Target, an LVIVD repeat-containing protein from Emticicia: MKKLYLLFVMALASGCVPHLDDENTNKKVMGYKPVYIDYASARKIEVQKARSLSHPGKIYIKGNYLYVGEAGEGIHIFDNTDKASPKPVAFISIPVNKDISIKGNILYADNADDLVTIDISDLQKIKVLKRIEKAFPFPSFPNEIGWFECVNPNKGYVKGWEYVELLNPKCRR

Starting design, a 68-residue minibinder: MEEGLSPEAKKNLRKIIRFLKENGIDVDDFSEAQKEALREFAESKSVGSFTDEEVLLVIDFLLMKAGR

In silico complex, binder last:
Amino acid sequence: MKKLYLLFVMALASGCVPHLDDENTNKKVMGYKPVYIDYASARKIEVQKARSLSHPGKIYIKGNYLYVGEAGEGIHIFDNTDKASPKPVAFISIPVNKDISIKGNILYADNADDLVTIDISDLQKIKVLKRIEKAFPFPSFPNEIGWFECVNPNKGYVKGWEYVELLNPKCRR
Amino acid sequence: MEEGLSPEAKKNLRKIIRFLKENGIDVDDFSEAQKEALREFAESKSVGSFTDEEVLLVIDFLLMKAGR
């Protein structure tokens, strides 16, 4: 009888059962899924036709121009000569852009983790003057606290995050 | 200003502060937003490889951004 007890205790101490159940458990939680832009596409800076505001950000007024950020995508330009009726002129596409500053005819902008300087003296023919690569921190996590799908750096820059149901997320902040 | 920074970021921050002072810029005069922007730059993995001109350009952008 004592030998059967020892065999029973040794079988329970093996610990094989919990790892099987854990591997098959599906944990569904709300969290953040990264949205990628590939690295080559992220570096394309160009002037485009004026477009509608979607997620407007910071506003900057200089001379007769009004500049309105488009979160993650670049900057809207309006002719603000008539302050009661700003007129759309152009959009400067700057992928993964958060902010700008303007000094004379030079637009400064982040482009993912780079700083770019852009000659905007001719809004039909902008010119990137300098690129300072990796000038800024570029976190591999969302701003919000919570679960998130871990970033895969082979897919490009994270240009945003979607709040969705995640299955077995491994990353948390 | 050095609180919470890694040893590498502290080293970078001291170099930037000394460089700014040599160029007539006293970080004691910075706003809290400007000081925080400087801390973020010191944490950049690439800051140690920048030329003096590149540092000044990035700092100028960060200060303009934080001063708004």
């Amino acid at each position: 009888m004592k030998k059967l007890y020892l065999l029973f205790v040794m079988a329970l101490a093996s610990g094989c059962v919990p790892h099987l159940d854990d591997e098959n458990t599906n944990k569904k939680v709300m969290g953040y899924k990264p949205v990628y832009i590939d690295y080559a596409s992220a570096r394309k800076i160009e002037v485009q036709k004026a477009r509608s505001l979607s997620h407007p950000g910071k506003i900057y007024i200089k001379g007769n121009y009004l500049y309105v950020g488009e979160a993650g995508e670049g900057i809207h330009i309006f002719d603000n000569t008539d302050k009661a009726s700003p007129k759309p002129v152009a959009f400067i596409s700057i992928p993964v852009n958060k902010d700008i500053s303007i000094k004379g005819n030079i637009l400064y902008a982040d482009n993912a983790d780079d700083l770019v300087t852009i000659d905007i003296s001719d809004l039909q023919k902008i010119k990137v003057l300098k690129r300072i690569e990796k000038a800024f921190p570029f976190p591999s996590f969302p701003n919000e606290i919570g679960w998130f799908e871990c970033v895969n750096p082979n897919k490009g820059y994270v240009k945003g995050w979607e709040y969705v149901e995640l299955l077995n997320p491994k990353c948390r902040r | 200003m050095e609180e919470g920074l890694s040893p590498e970021a502290k080293k970078n921050l001291r170099k930037i502060i000394r460089f700014l002072k040599e160029n007539g810029i006293d970080v004691d005069d910075f706003s809290e937003a400007q000081k925080e922007a400087l801390r973020e730059f010191a944490e950049s993995k690439s800051v140690g490889s920048f030329t003096d001109e590149e540092v000044l350009l990035v700092i100028d952008f960060l200060l303009m951004k934080a001063g708004r």

The site is a patch of target strands bearing Tyr108, Leu115 and Ile132, bordered by charged Asp99 and Lys103 and by a loop running from Glu133 to Pro137. The binder lays helix 3 across the strands, while helix 2 and the loop after it meet the target loop. Any residue numbered above 68 belongs to the target. Every structure and outcome here is computed, and none has been checked by experiment.

Problem: What does Arg68→Gln do at the binder's C-terminus?

Solution: Predicted binding is essentially unchanged. Arginine forms a salt bridge with target Asp99, hydrogen-bonds to the Ile100 backbone and rests against target Tyr60, but sits near the positive target Lys58. Glutamine makes only a hydrogen bond to that tyrosine, so lost attraction and relieved repulsion may cancel. The start remains the working design.

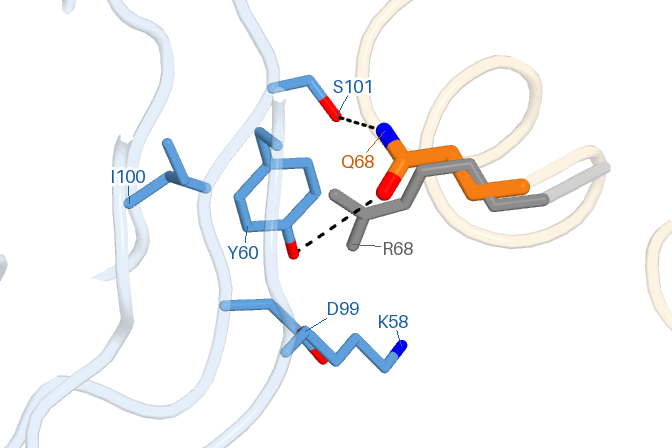
Arg68→Gln, with the old side chain gray, the new one orange, and target Lys58, Tyr60, Asp99 and Ile100 blue. Throughout, dashed lines are the polar contacts of just the one model drawn; a bond that most other predictions lack is treated as absent in the text.

Problem: How does Ser46→Glu/Phe50→Tyr/Met64→Gln fare, with two substitutions in the binder's loop and one in helix 3?

Solution: It comes out about level and is not kept. Glu46 lies against target Lys134 as serine did. Tyr50 retains Ile132 and adds hydrogen bonds to the backbone of Glu133, Lys134 and Ala135, while Gln64 bonds to Ser101 but leaves Tyr108. The new bonds may only repay the lost packing and the cost of taking polar groups out of water.

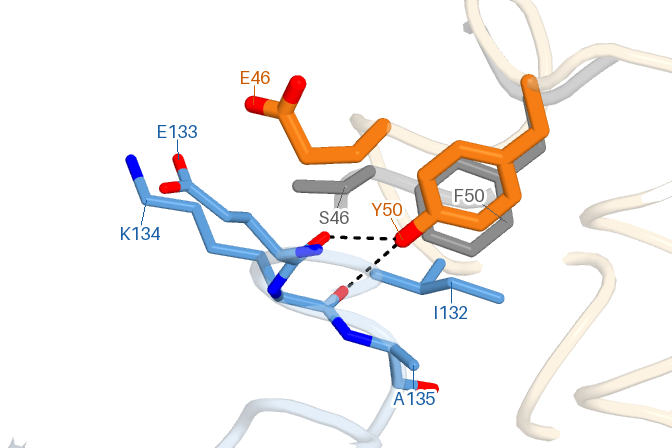
Phe50→Tyr and Ser46→Glu beside target Ile132 through Ala135.

Problem: What if Glu54→Arg reverses a charge on helix 3?

Solution: The modelled interaction gets weaker. Glutamate leans on target Ile132, whereas the arginine mutant cannot be placed reliably. Repulsion from nearby Lys130 is one possible cause.

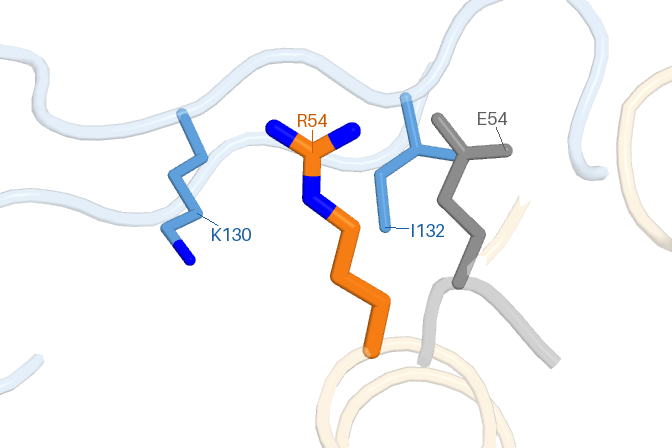
Glu54→Arg near target Lys130 and Ile132.

Problem: What comes of Phe41→Met/Asp60→Trp/Phe61→Tyr, spanning helices 2 and 3?

Solution: This mutant is predicted to bind worse. In the working design, Phe41 grazes target Ala135, Asp60 pairs with Lys103, and Phe61 nestles among Tyr108, Leu115, Phe136 and their neighbours. The mutant has no dependable binding geometry, and this comparison cannot tell us which substitution is responsible.

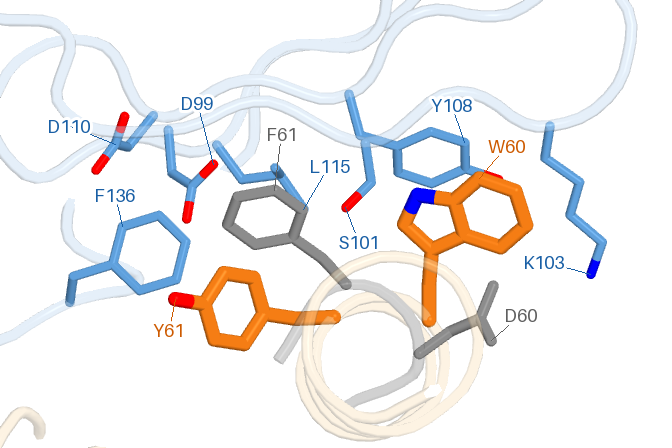
Phe61→Tyr and Asp60→Trp, laid onto the earlier design's pose, with target Lys103, Tyr108, Asp110 and Phe136.

Problem: Back on helix 3, how does Glu54→Gln compare?

Solution: The prediction hardly moves, and Glu54 stays. Glutamine touches target Ile132 just as glutamate does. The negative charge therefore seems dispensable, which suggests that arginine's trouble lies in its positive charge or its size.

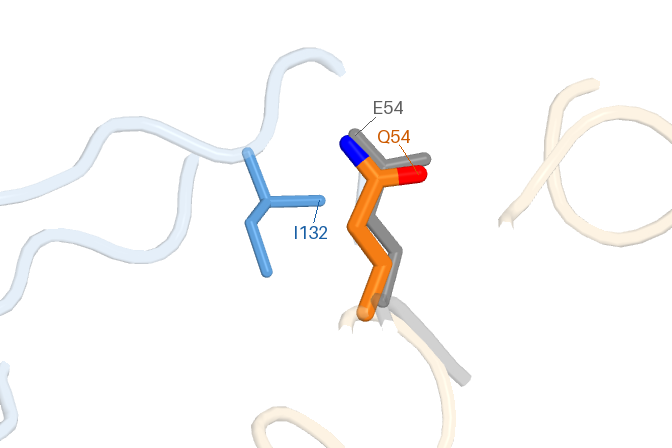
Glu54→Gln with target Ile132.

Problem: What happens with Ser44→Val in helix 2?

Solution: Predicted binding is improved, and Val44 enters the working design. Serine's hydrogen bond to the target Lys134 backbone gives way to packing against Ala135 and Phe136, a nonpolar stretch that plausibly suits valine. Binder Ser46 takes over the bond to Lys134, and binder Asp60 gains one to Tyr108.

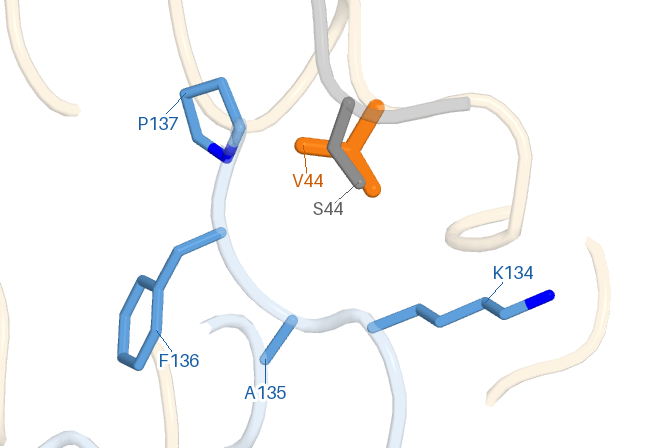
Ser44→Val alongside target Lys134 through Pro137.

Problem: One helical turn away, what does Phe41→Trp do?

Solution: It brings a predicted gain and is carried forward. Where phenylalanine only brushes target Ala135, tryptophan hydrogen-bonds to that residue's backbone. The indole NH is a donor that phenylalanine lacks, which probably explains the benefit. Binder Val44 meanwhile trades Ala135 for Pro137.

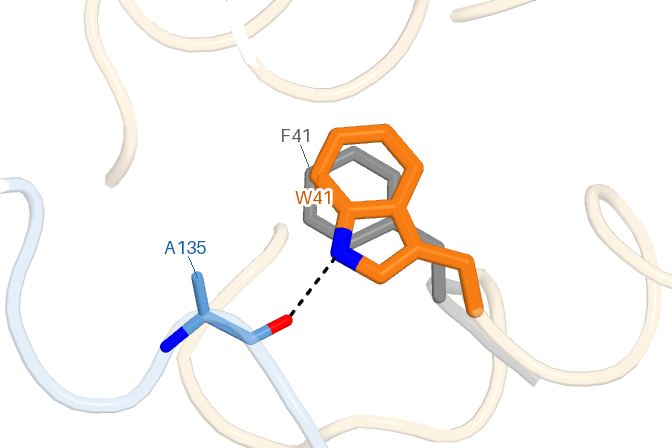
Phe41→Trp with target Ala135.

Problem: What should we expect from Phe19→Val in helix 1?

Solution: The modelled interaction gets much stronger, and the working design takes Val19. Neither side chain has a lasting contact with the target. Elsewhere, binder Ser46 now packs against Lys134, and binder Val58 against Ala135 and Phe136. A smaller residue may let the helices settle differently, but the contacts do not account for so large an effect.

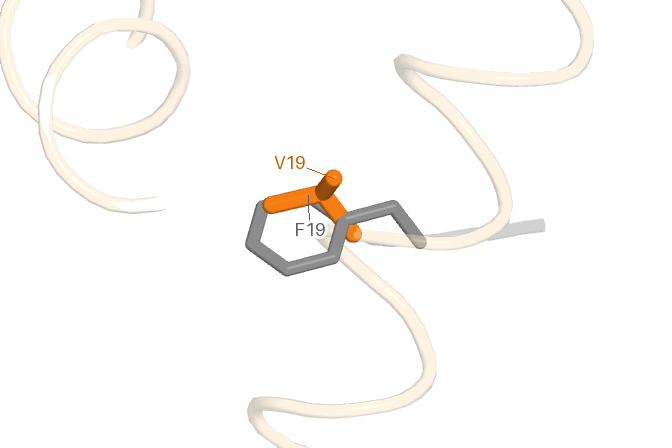
Phe19→Val, with no target residue close enough to be drawn.

Problem: How does the binder's loop respond to Ser46→Trp?

Solution: Predicted binding stays about the same, so serine remains. Both residues lie against target Lys134 and hydrogen-bond to its backbone. The large ring finds no additional partner.

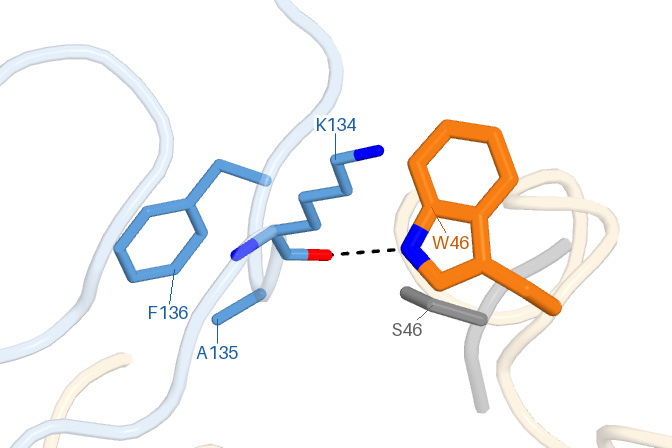
Ser46→Trp near target Lys134, Ala135 and Phe136.

Problem: And Phe50→Trp, further along that loop?

Solution: The result is a large predicted loss. Either ring contacts target Ile132 and Ala135, but binder Ser46 loses its packing with Lys134 and binder Asp60 lets go of Tyr108, although binder Leu57 gains Leu115. Since tyrosine was tolerated here in a triple mutant, the bulkier indole may be nudging the interface out of register.

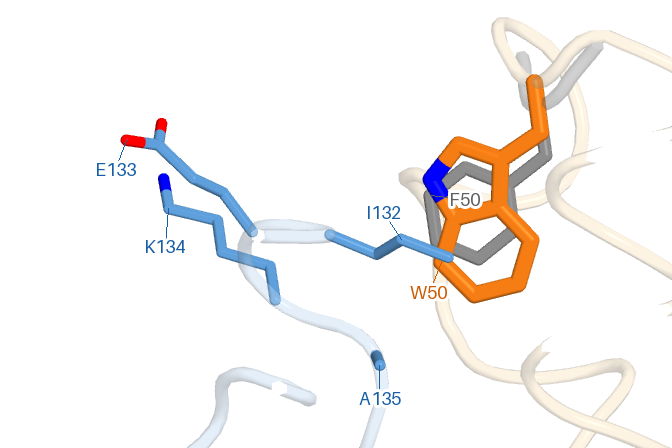
Phe50→Trp beside target Ile132 through Ala135.

Problem: What does Asp60→Trp in helix 3 do by itself?

Solution: The calculation disfavors it. Aspartate makes a salt bridge to target Lys103 and a hydrogen bond to Tyr108, while tryptophan merely rests on those two and Ser101. Binder Met64 also loses Lys103 and Tyr108, and binder Leu57 loses Lys130. Bulk appears to be a poor replacement for the charge pair.

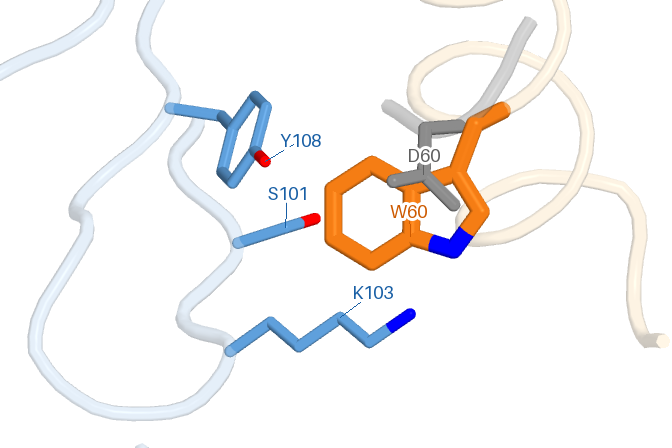
Asp60→Trp with target Ser101, Lys103 and Tyr108.

Problem: What about Ser46→Asn/Asp60→Glu/Phe61→Tyr, across the loop and helix 3?

Solution: This mutant is predicted to bind better and becomes the working design. Glu60 preserves the links to target Lys103 and Tyr108. Tyr61 fills the same pocket as phenylalanine, adding hydrogen bonds to Asp110 and the Asp99 backbone. Asn46 gives up serine's hold on Lys134, but binder Lys45 now bonds to the backbone of Lys134 and Phe136, while binder Val58 slips off Ala135 and Phe136. With three substitutions at once, none can claim the credit.

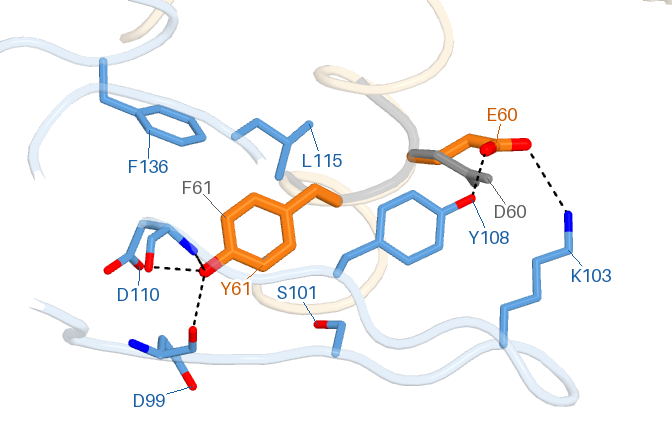
Phe61→Tyr and Asp60→Glu among target Asp99, Lys103, Tyr108 and Asp110.

Problem: How does Glu53→Arg/Tyr61→Val/Arg68→Glu fare in helix 3 and the tail?

Solution: Predicted binding is sharply reduced, with no trustworthy placement on the target. Binder Glu53 had paired with Lys130 and binder Arg68 with Asp99, so both reversals would bring like charges together. Valine is also probably too small for the tyrosine's pocket. Any of these could contribute.

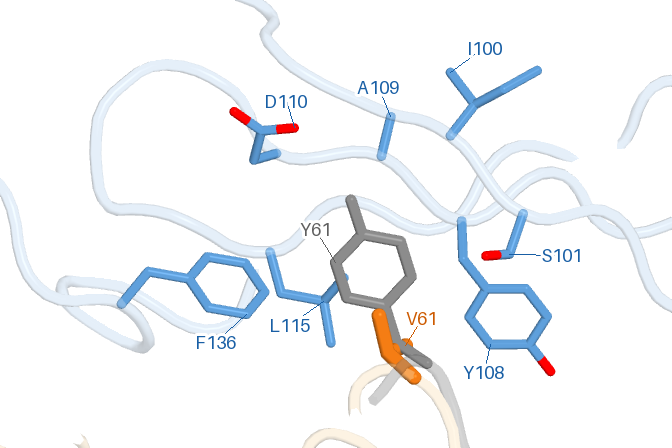
Tyr61→Val with target Tyr108, Asp110, Leu115 and Phe136.

Problem: What follows from Leu57→Val in helix 3?

Solution: There is no clear predicted change, and Leu57 is retained. Valine still reaches target Tyr108 and Ile132, though not Lys130, and binder Tyr61 loses touch with Ala109. The two surviving contacts at position 57 seem to suffice.

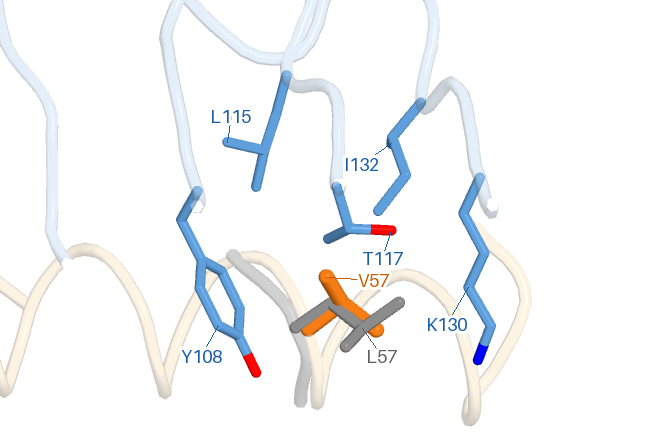
Leu57→Val near target Tyr108, Lys130 and Ile132.

Problem: On the same helix, what does Leu62→His do?

Solution: The modelled interaction weakens. Histidine sits against target Phe136, which leucine only skims, and binder Asn46 and Val58 each pick up a contact. However, binder Lys45 loses Ala135 and both backbone hydrogen bonds to the target loop, which may outweigh the added packing.

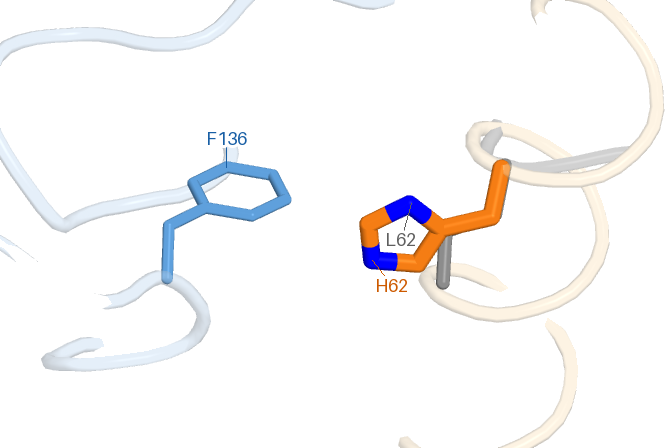
Leu62→His with target Phe136.

Problem: What if Tyr61→Phe removes the hydroxyl from this helix 3 ring?

Solution: Predicted binding is about unchanged, and Tyr61 stays. Phenylalanine forfeits the hydrogen bonds to target Asp99 and Asp110 but occupies the same pocket. The ring apparently does most of the work, so the hydroxyl alone is unlikely to explain the gain in the mutant that brought it in.

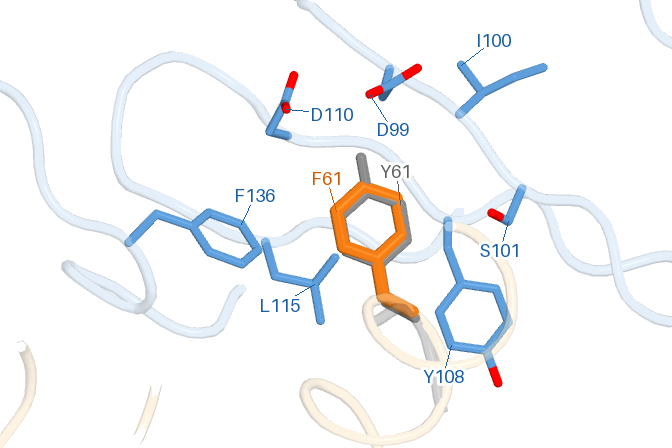
Tyr61→Phe among target Asp99, Tyr108, Asp110, Leu115 and Phe136.

The best design of the series carries Phe19→Val/Phe41→Trp/Ser44→Val/Ser46→Asn/Asp60→Glu/Phe61→Tyr and is predicted to bind far better than the start, with a confidently modelled interface.

Its sequence: MEEGLSPEAKKNLRKIIRVLKENGIDVDDFSEAQKEALREWAEVKNVGSFTDEEVLLVIEYLLMKAGR

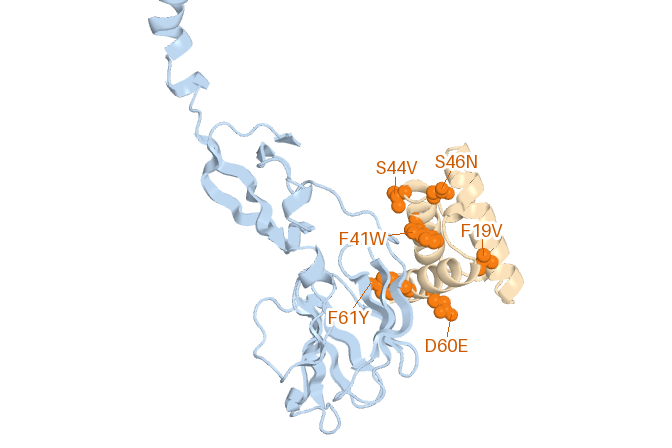
The final complex, with the target pale blue, the binder pale orange and side chains that differ from the start as orange spheres.

What, then, does this target want from a binder? The predictions favor a nonpolar centre: phenylalanine or tyrosine at binder position 61, with aliphatic residues at 57 and 58 and phenylalanine at 50, covering target Tyr108, Leu115 and Ile132. Around it they favor an acid at binder position 60 facing Lys103. The best design also pairs Glu53 with target Lys130 and Arg68 with target Asp99, although glutamine serves about as well at 68.

Along the target loop, the calculation prefers tryptophan at binder position 41 and valine at 44, with hydrogen bonds to the target backbone kept intact. Away from the interface, it strongly prefers valine to phenylalanine at 19, while position 46 accepts varied side chains. It disfavors tryptophan at binder positions 50 and 60, arginine at 54, histidine at 62, and losing the ring at 61 while reversing the charges at 53 and 68.